Side-chain swaps in a minibinder against a hydrogenase maturation protease

The binder covers a patch on a bacterial hydrogenase maturation protease where helices meet an adjoining loop. The helices offer methionine and leucine side chains flanked by glutamates, and the loop adds an alanine and a phenylalanine. All structures and binding effects described here are predicted by computation, and none has been measured.

The target sequence is: MSKENHNHQILLIGVGNKFRQDDAVGLVIAKKFRNQIYPETKTPEIKIIEASGEGVALMELWQDATTVYLFDAVMSGAEVGKIHRIDAQIKVVPAKFFNYSTHAFSVAEAVELARTLNQLPSKLIIYGVEGKNFSHGIGLSPEVEQATEKVVQQILIELCTKQV

The starting binder, 85 residues long, is: RKITWKELLQTIAEVIEEYFDNPPESGHVSFEEFFAIAIEFVKLLPSSGGKLGLALEKVKNKDVARRLKERFEKNGIDPEDATEQ

Two binder helices form the interface. On the first, Trp5, Leu9 and Ala13 lie along a stretch of the target that includes Gln119, Met59 and Phe105. On the second, Phe31, Phe35, Ile39, Val42 and Lys43 follow the target from Ala104 along the helix bearing Glu109, Glu112, Leu113, Thr116 and Leu117. Each round alters the current lead, initially this starting design, and is judged against it.

Round 1 swaps tryptophan 5 to glutamine. The tryptophan rests against target Met59, Gln63 and Gln119, with a hydrogen bond to Gln119. Predicted affinity is essentially unchanged, and the swap is not kept. Gln5 touches only target Gln119, while binder Phe20 gains contact with target Ala104. The large ring therefore seems dispensable here.

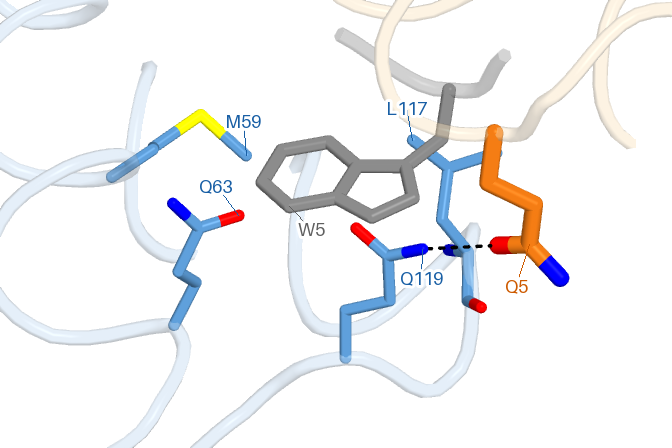
Tryptophan 5 (gray) to glutamine (orange), with target Met59, Gln63, Leu117 and Gln119 in blue. In every panel, a dashed line is a polar contact in that particular model; some don't hold up in repeat predictions, and the text doesn't count them.

Round 2 changes glutamate 84 to phenylalanine, in a binder loop where the glutamate has no lasting contact with the target. The variant is about level by the score, so the current lead stands. Phe84 reaches target Leu117, but an added hydrophobic contact evidently need not bring a net gain.

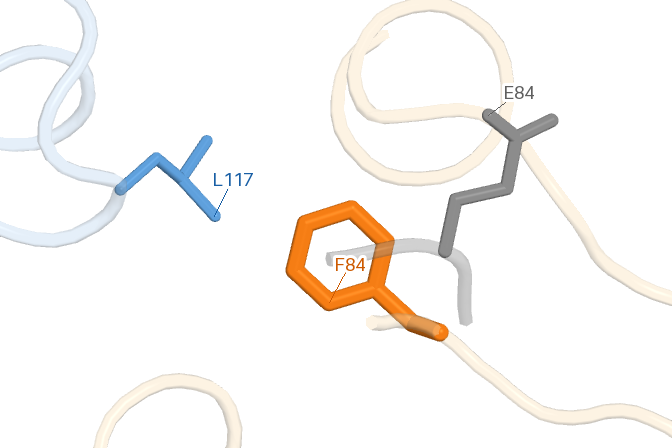
Glutamate 84 to phenylalanine, with target Leu117.

In round 3 the swap is phenylalanine 31 to tryptophan, replacing a second-helix ring that lies against target Ala104 and Glu109. This variant is expected to be a weaker binder and is set aside. It cannot be placed reliably on the target, so its contacts are unknown. The larger ring may be hard to accommodate beside the target loop.

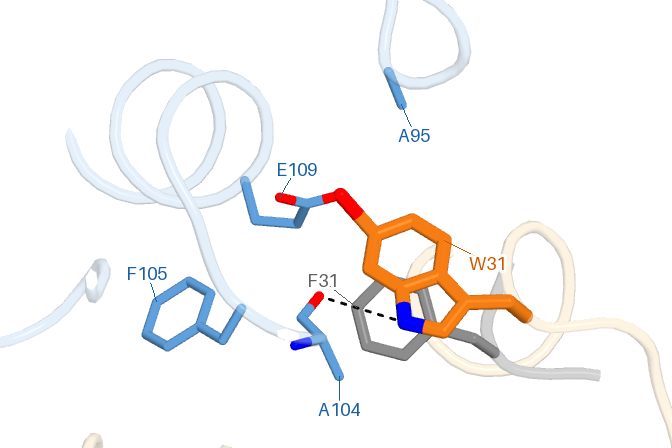
Phenylalanine 31 to tryptophan, with target Ala104, Phe105 and Glu109.

Round 4 takes isoleucine 39 to valine, further along that helix, where the isoleucine meets target Glu112 and Leu113. Predicted affinity is lower, and isoleucine stays. The binding geometry becomes uncertain. Valine keeps the branching but is a carbon smaller, so it may fill the space less well.

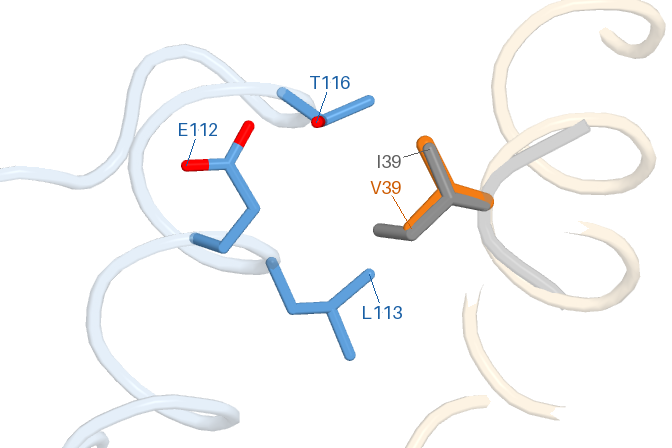
Isoleucine 39 to valine, with target Glu112, Leu113 and Thr116.

Round 5 swaps phenylalanine 35 to leucine. This second-helix ring lies across target Glu109, Glu112 and Leu113. The swap is predicted to destabilize the complex and is dropped. No dependable bound arrangement emerges. Since leucine is also hydrophobic, the size or flat face of the ring probably matters.

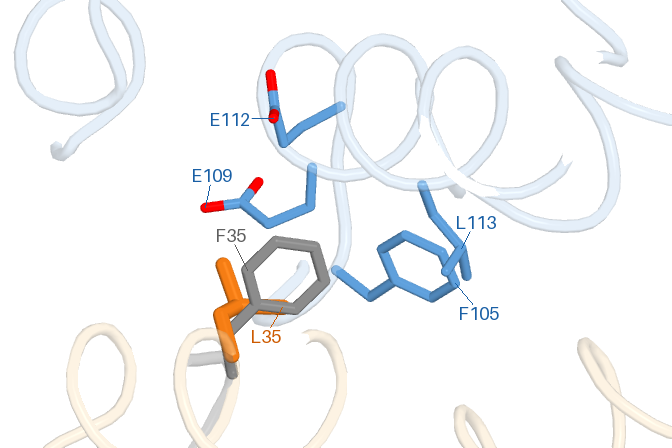
Phenylalanine 35 to leucine, overlaid on the earlier design's pose, with target Glu109, Glu112 and Leu113.

Round 6 changes isoleucine 39 to methionine, again at the contact with target Glu112 and Leu113. The variant is inferior by the score and is not kept. Its placement is unresolved. With both a shorter side chain and a longer, more flexible one faring worse, the site appears to prefer the particular shape of isoleucine.

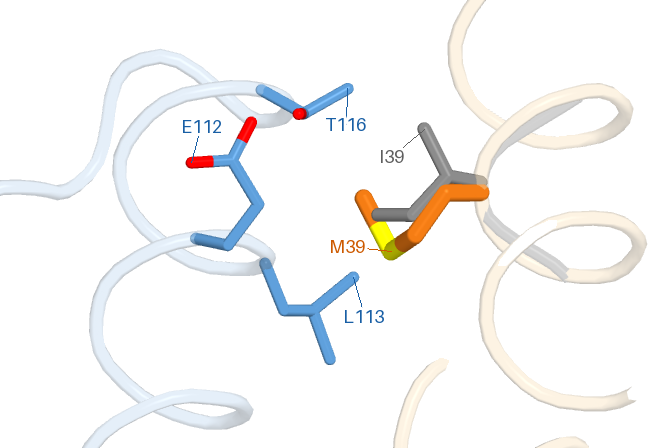
Isoleucine 39 to methionine, with target Glu112, Leu113 and Thr116.

In round 7, phenylalanine 35 to methionine replaces the ring that covers target Glu109, Glu112 and Leu113. The design is predicted to bind more weakly, leaving the starting sequence as the current lead. There is no trustworthy structure to inspect, but a flexible chain, like leucine before it, seems a poor substitute for a broad, rigid ring.

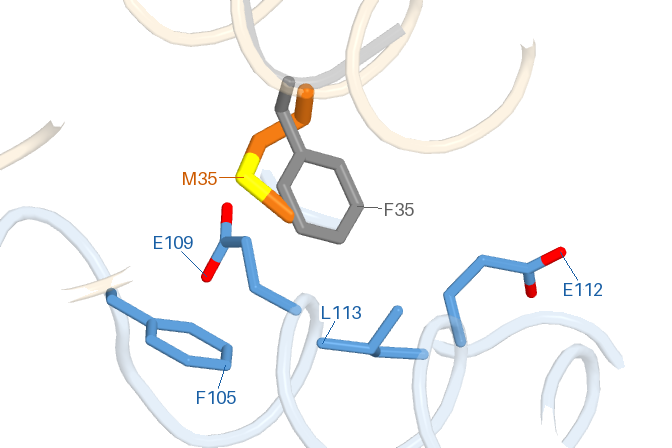
Phenylalanine 35 to methionine, overlaid on the earlier design's pose, with target Glu109, Glu112 and Leu113.

Round 8 combines glutamine 10 to asparagine with phenylalanine 31 to asparagine. Gln10, on the first helix, only grazes target Val56, while Phe31 sits against target Ala104 and Glu109. Predicted affinity is higher, and both swaps enter the current lead. Asn10 brushes target Glu60, and Asn31 has no consistent partner. Elsewhere, binder Ile12 now meets target Leu113, and binder Phe20 settles on target Ala104 and Phe105. Removing one ring may let another approach the loop, although neither swap can be credited alone.

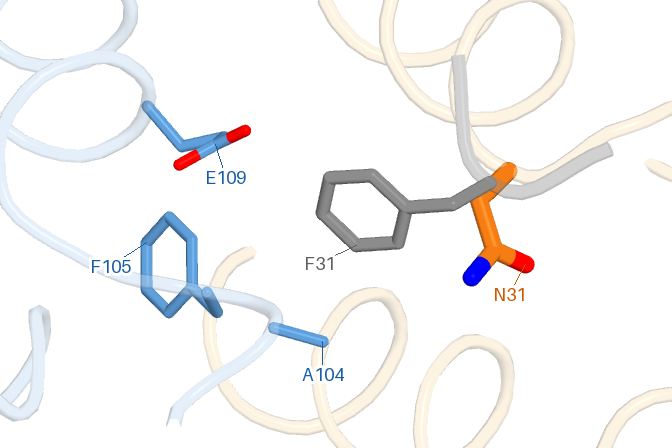
Phenylalanine 31 to asparagine, with target Ala104, Phe105 and Glu109.

Round 9 pairs tryptophan 5 to leucine with isoleucine 39 to serine. In the current lead, Trp5 contacts target Leu117, and Ile39 contacts target Leu113 and Thr116. The pair is predicted to destabilize the complex greatly and is discarded. The binder has no well-defined position. A small polar serine plausibly gives up hydrophobic packing, in keeping with the earlier swaps of Ile39, but Leu5 may share the blame.

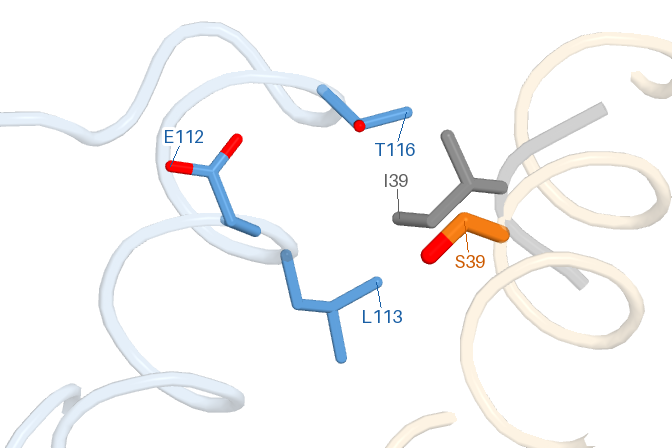
Isoleucine 39 to serine, with target Glu112, Leu113 and Thr116.

Round 10 swaps phenylalanine 20 to valine, on the first helix, where the ring now touches target Ala104, Phe105 and Glu109. A weaker binder is expected, so phenylalanine is retained. The new contacts cannot be assigned with confidence, though valine is probably too short to cover the target loop in the same way.

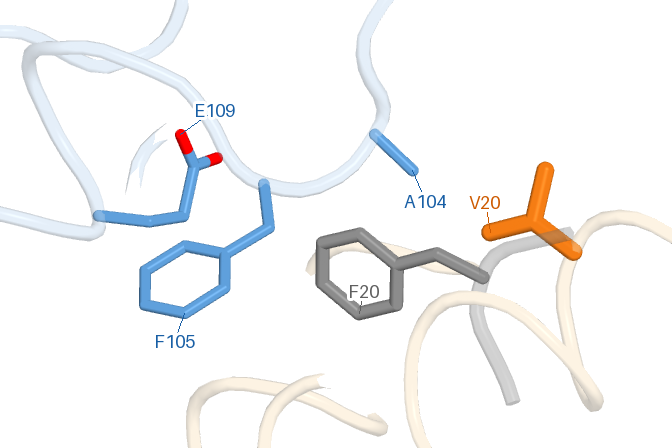
Phenylalanine 20 to valine, with target Ala104, Phe105 and Glu109.

Round 11 changes isoleucine 16 to alanine, a helical turn away, where the isoleucine presses on target Phe105. The variant is predicted to bind far more tightly and becomes the current lead. Ala16 only skims target Ala104, and the binder shifts. Its Trp5 leaves target Leu117 for Met59, Glu60 and Gln63, and its Ile12 loses target Leu113. Binder Glu17 also no longer sits close to the similarly charged target Glu54. The bulky isoleucine may have propped the helix in a less favorable position, so that trimming it improves the fit and eases repulsion.

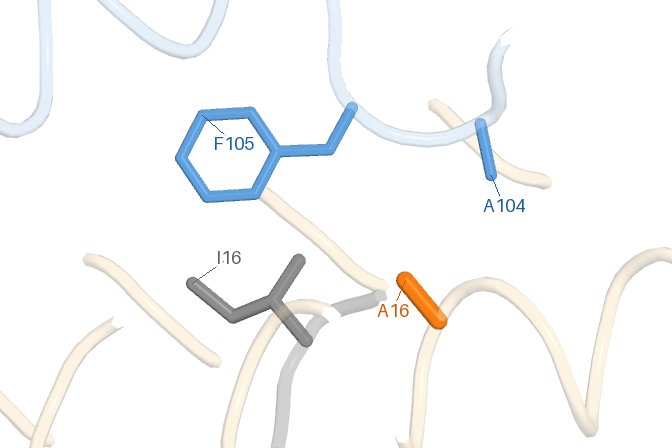
Isoleucine 16 to alanine, with target Ala104 and Phe105.

In round 12 the swap is proline 46 to leucine, at a second-helix position with no persistent target contact. Predicted affinity is lower, and proline stays. Leu46 makes glancing contact with target Thr116, while binder Trp5 loses its hydrogen bond to target Gln119 and binder Phe20 loses target Thr102 and Ala104. These distant losses suggest that the constrained backbone of proline helps set how the binder sits.

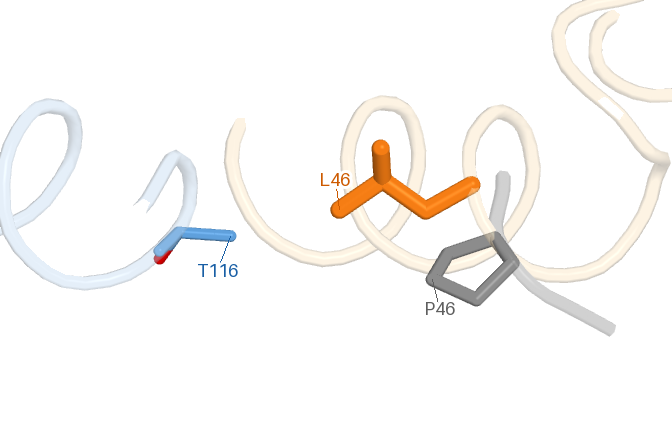
Proline 46 to leucine, with target Thr116.

Round 13 joins tryptophan 5 to asparagine with asparagine 10 to isoleucine. Trp5 spans target Met59, Glu60, Gln63 and Gln119, hydrogen bonding to the last, whereas Asn10 lightly touches target Val56. The variant is far inferior by the score, and neither swap is kept. Asn5 lies against target Leu117 and Gln119, Ile10 still only grazes Val56, and binder Phe20 loses target Thr102. Asparagine may be too short to preserve the hydrogen bond, and isoleucine adds little packing, but their effects cannot be separated.

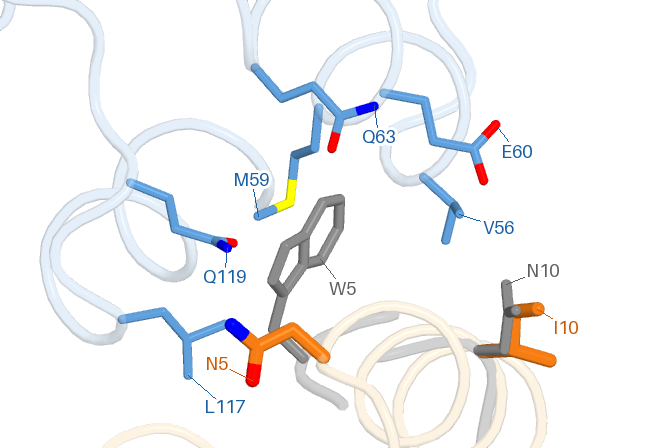
Tryptophan 5 to asparagine and asparagine 10 to isoleucine, with target Val56, Met59, Glu60, Leu117 and Gln119.

Round 14 applies tryptophan 5 to glutamine to the current lead, removing that same ring from target Met59, Glu60, Gln63 and Gln119. This time the swap is predicted to stabilize the complex, and it is carried forward. Gln5 rests on target Leu117 and keeps the hydrogen bond to Gln119. Binder Leu9 trades target Leu113 and Leu117 for Val56, and binder Ile39 loosens its contact with target Leu113. Since the swap was neutral in round 1, the slimmer polar side chain seems to owe its advantage to the intervening changes.

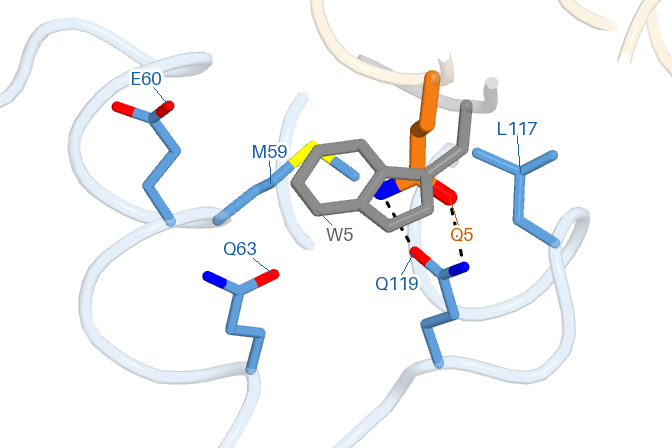
Tryptophan 5 to glutamine, with target Met59, Glu60, Gln63, Leu117 and Gln119.

Round 15 repeats proline 46 to leucine, with the proline still lacking a regular partner on the target. The variant is predicted to bind more weakly and is dropped. Leu46 again brushes target Thr116. Binder Ile39 gains packing against target Glu112, Leu113 and Thr116, but binder Asn31 loses its packing on target Ala104. Both tests of this swap reduce contact with the target loop, which may outweigh gains along the helix.

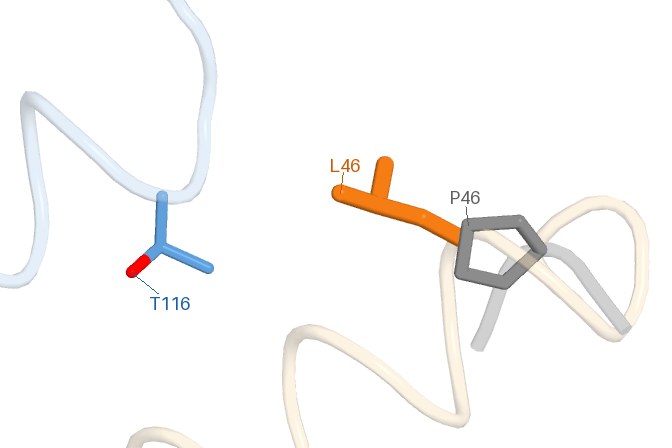
Proline 46 to leucine, shown beside target Thr116.

Round 16 returns to phenylalanine 35 to leucine. The ring now bridges Ala104 and Phe105 in the target loop and Glu109 and Leu113 in the target helix. Predicted affinity is much lower, so Phe35 remains. The variant has no reliable bound structure. The penalty exceeds that of round 5, perhaps because the shifted binder depends more heavily on this ring.

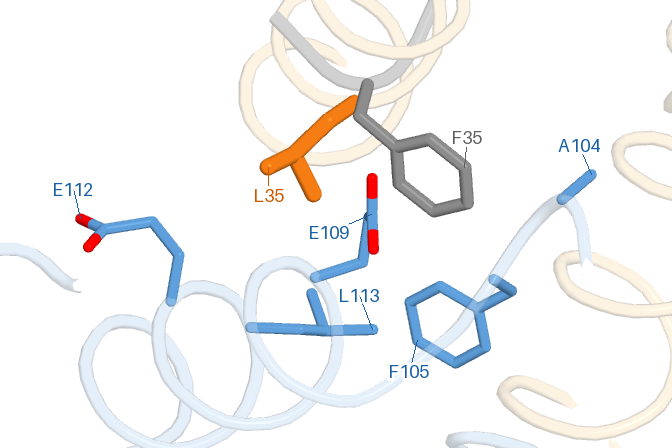
Phenylalanine 35 to leucine, with target Ala104, Phe105, Glu109 and Leu113.

Round 17 combines asparagine 31 to tyrosine with isoleucine 39 to asparagine. Asn31 now nestles against target Ala104, hydrogen bonding to its backbone and to target Glu109. Ile39 only skims target Glu112, Leu113 and Thr116. The result is expected to be a much weaker binder and is set aside. Its position on the target is uncertain. Tyrosine could crowd the loop and break the hydrogen bonds, while asparagine could be too polar beside target Leu113, and either or both may be responsible.

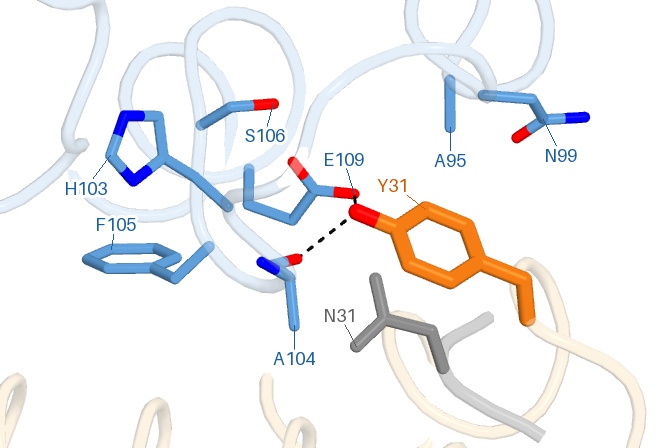
Asparagine 31 to tyrosine, with target His103, Ala104, Phe105 and Glu109.

Round 18 revisits glutamate 84 to phenylalanine, where the loop glutamate still makes no stable contact with the target. The variant is superior by the score and becomes the current lead. Phe84 lies against target Leu117 and binder Ile39 regains packing on target Leu113, although binder Gln5 loses its hydrogen bond to target Gln119. Covering the leucine with a ring plausibly helps, but the same contact brought no gain in round 2, so it is not the whole explanation.

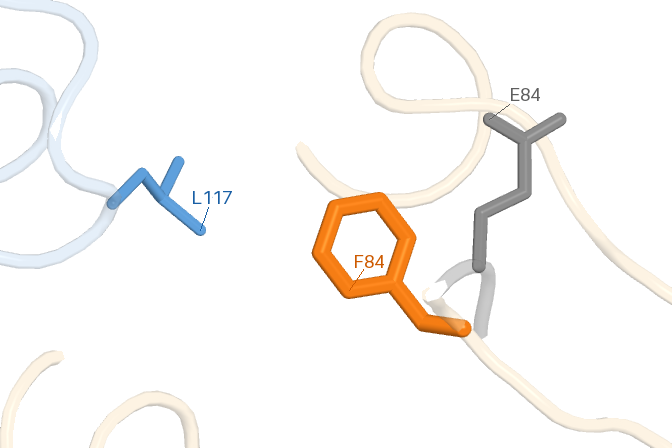
Glutamate 84 to phenylalanine, shown beside target Leu117.

The best design of the series carries Gln5, Asn10, Ala16, Asn31 and Phe84. It is predicted to bind far more tightly than the starting design, and its interface is modelled with confidence.

Its sequence is: RKITQKELLNTIAEVAEEYFDNPPESGHVSNEEFFAIAIEFVKLLPSSGGKLGLALEKVKNKDVARRLKERFEKNGIDPEDATFQ

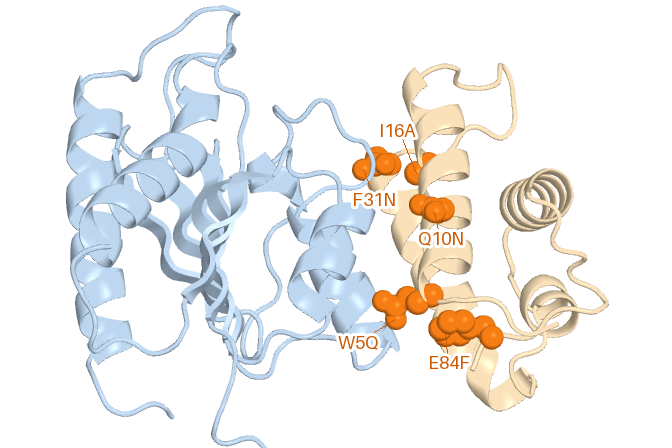
The whole final complex, with the target in pale blue, the binder in pale orange and the side chains that differ from the start as orange spheres.

For this target, the predictions favor aromatic rings at binder positions 35 and 20. Phe35 spans target Ala104, Phe105, Glu109 and Leu113, and Phe20 covers the target loop at Thr102 and Ala104. Isoleucine is preferred at binder position 39, against target Leu113. Binder Leu9, Ala13, Val42 and Lys43 extend the packing, and binder Lys6 forms a salt bridge with target Glu60, though none of these is tested by a swap.

Near the target loop, the predictions also favor leaving room, with alanine at binder position 16. Asparagine at position 31 can hydrogen bond to the backbone of target Ala104, although its benefit is seen only together with Asn10. Once these are in place, binder Gln5 and Phe84 are favored around target Leu117. The changes to avoid, by the same predictions, are aliphatic replacements for Phe20 or Phe35, shorter or more flexible side chains at position 39, bulky ones at 16 or 31, and leucine in place of Pro46. Polar residues at position 39 also look unfavorable, though they are tested only in paired swaps.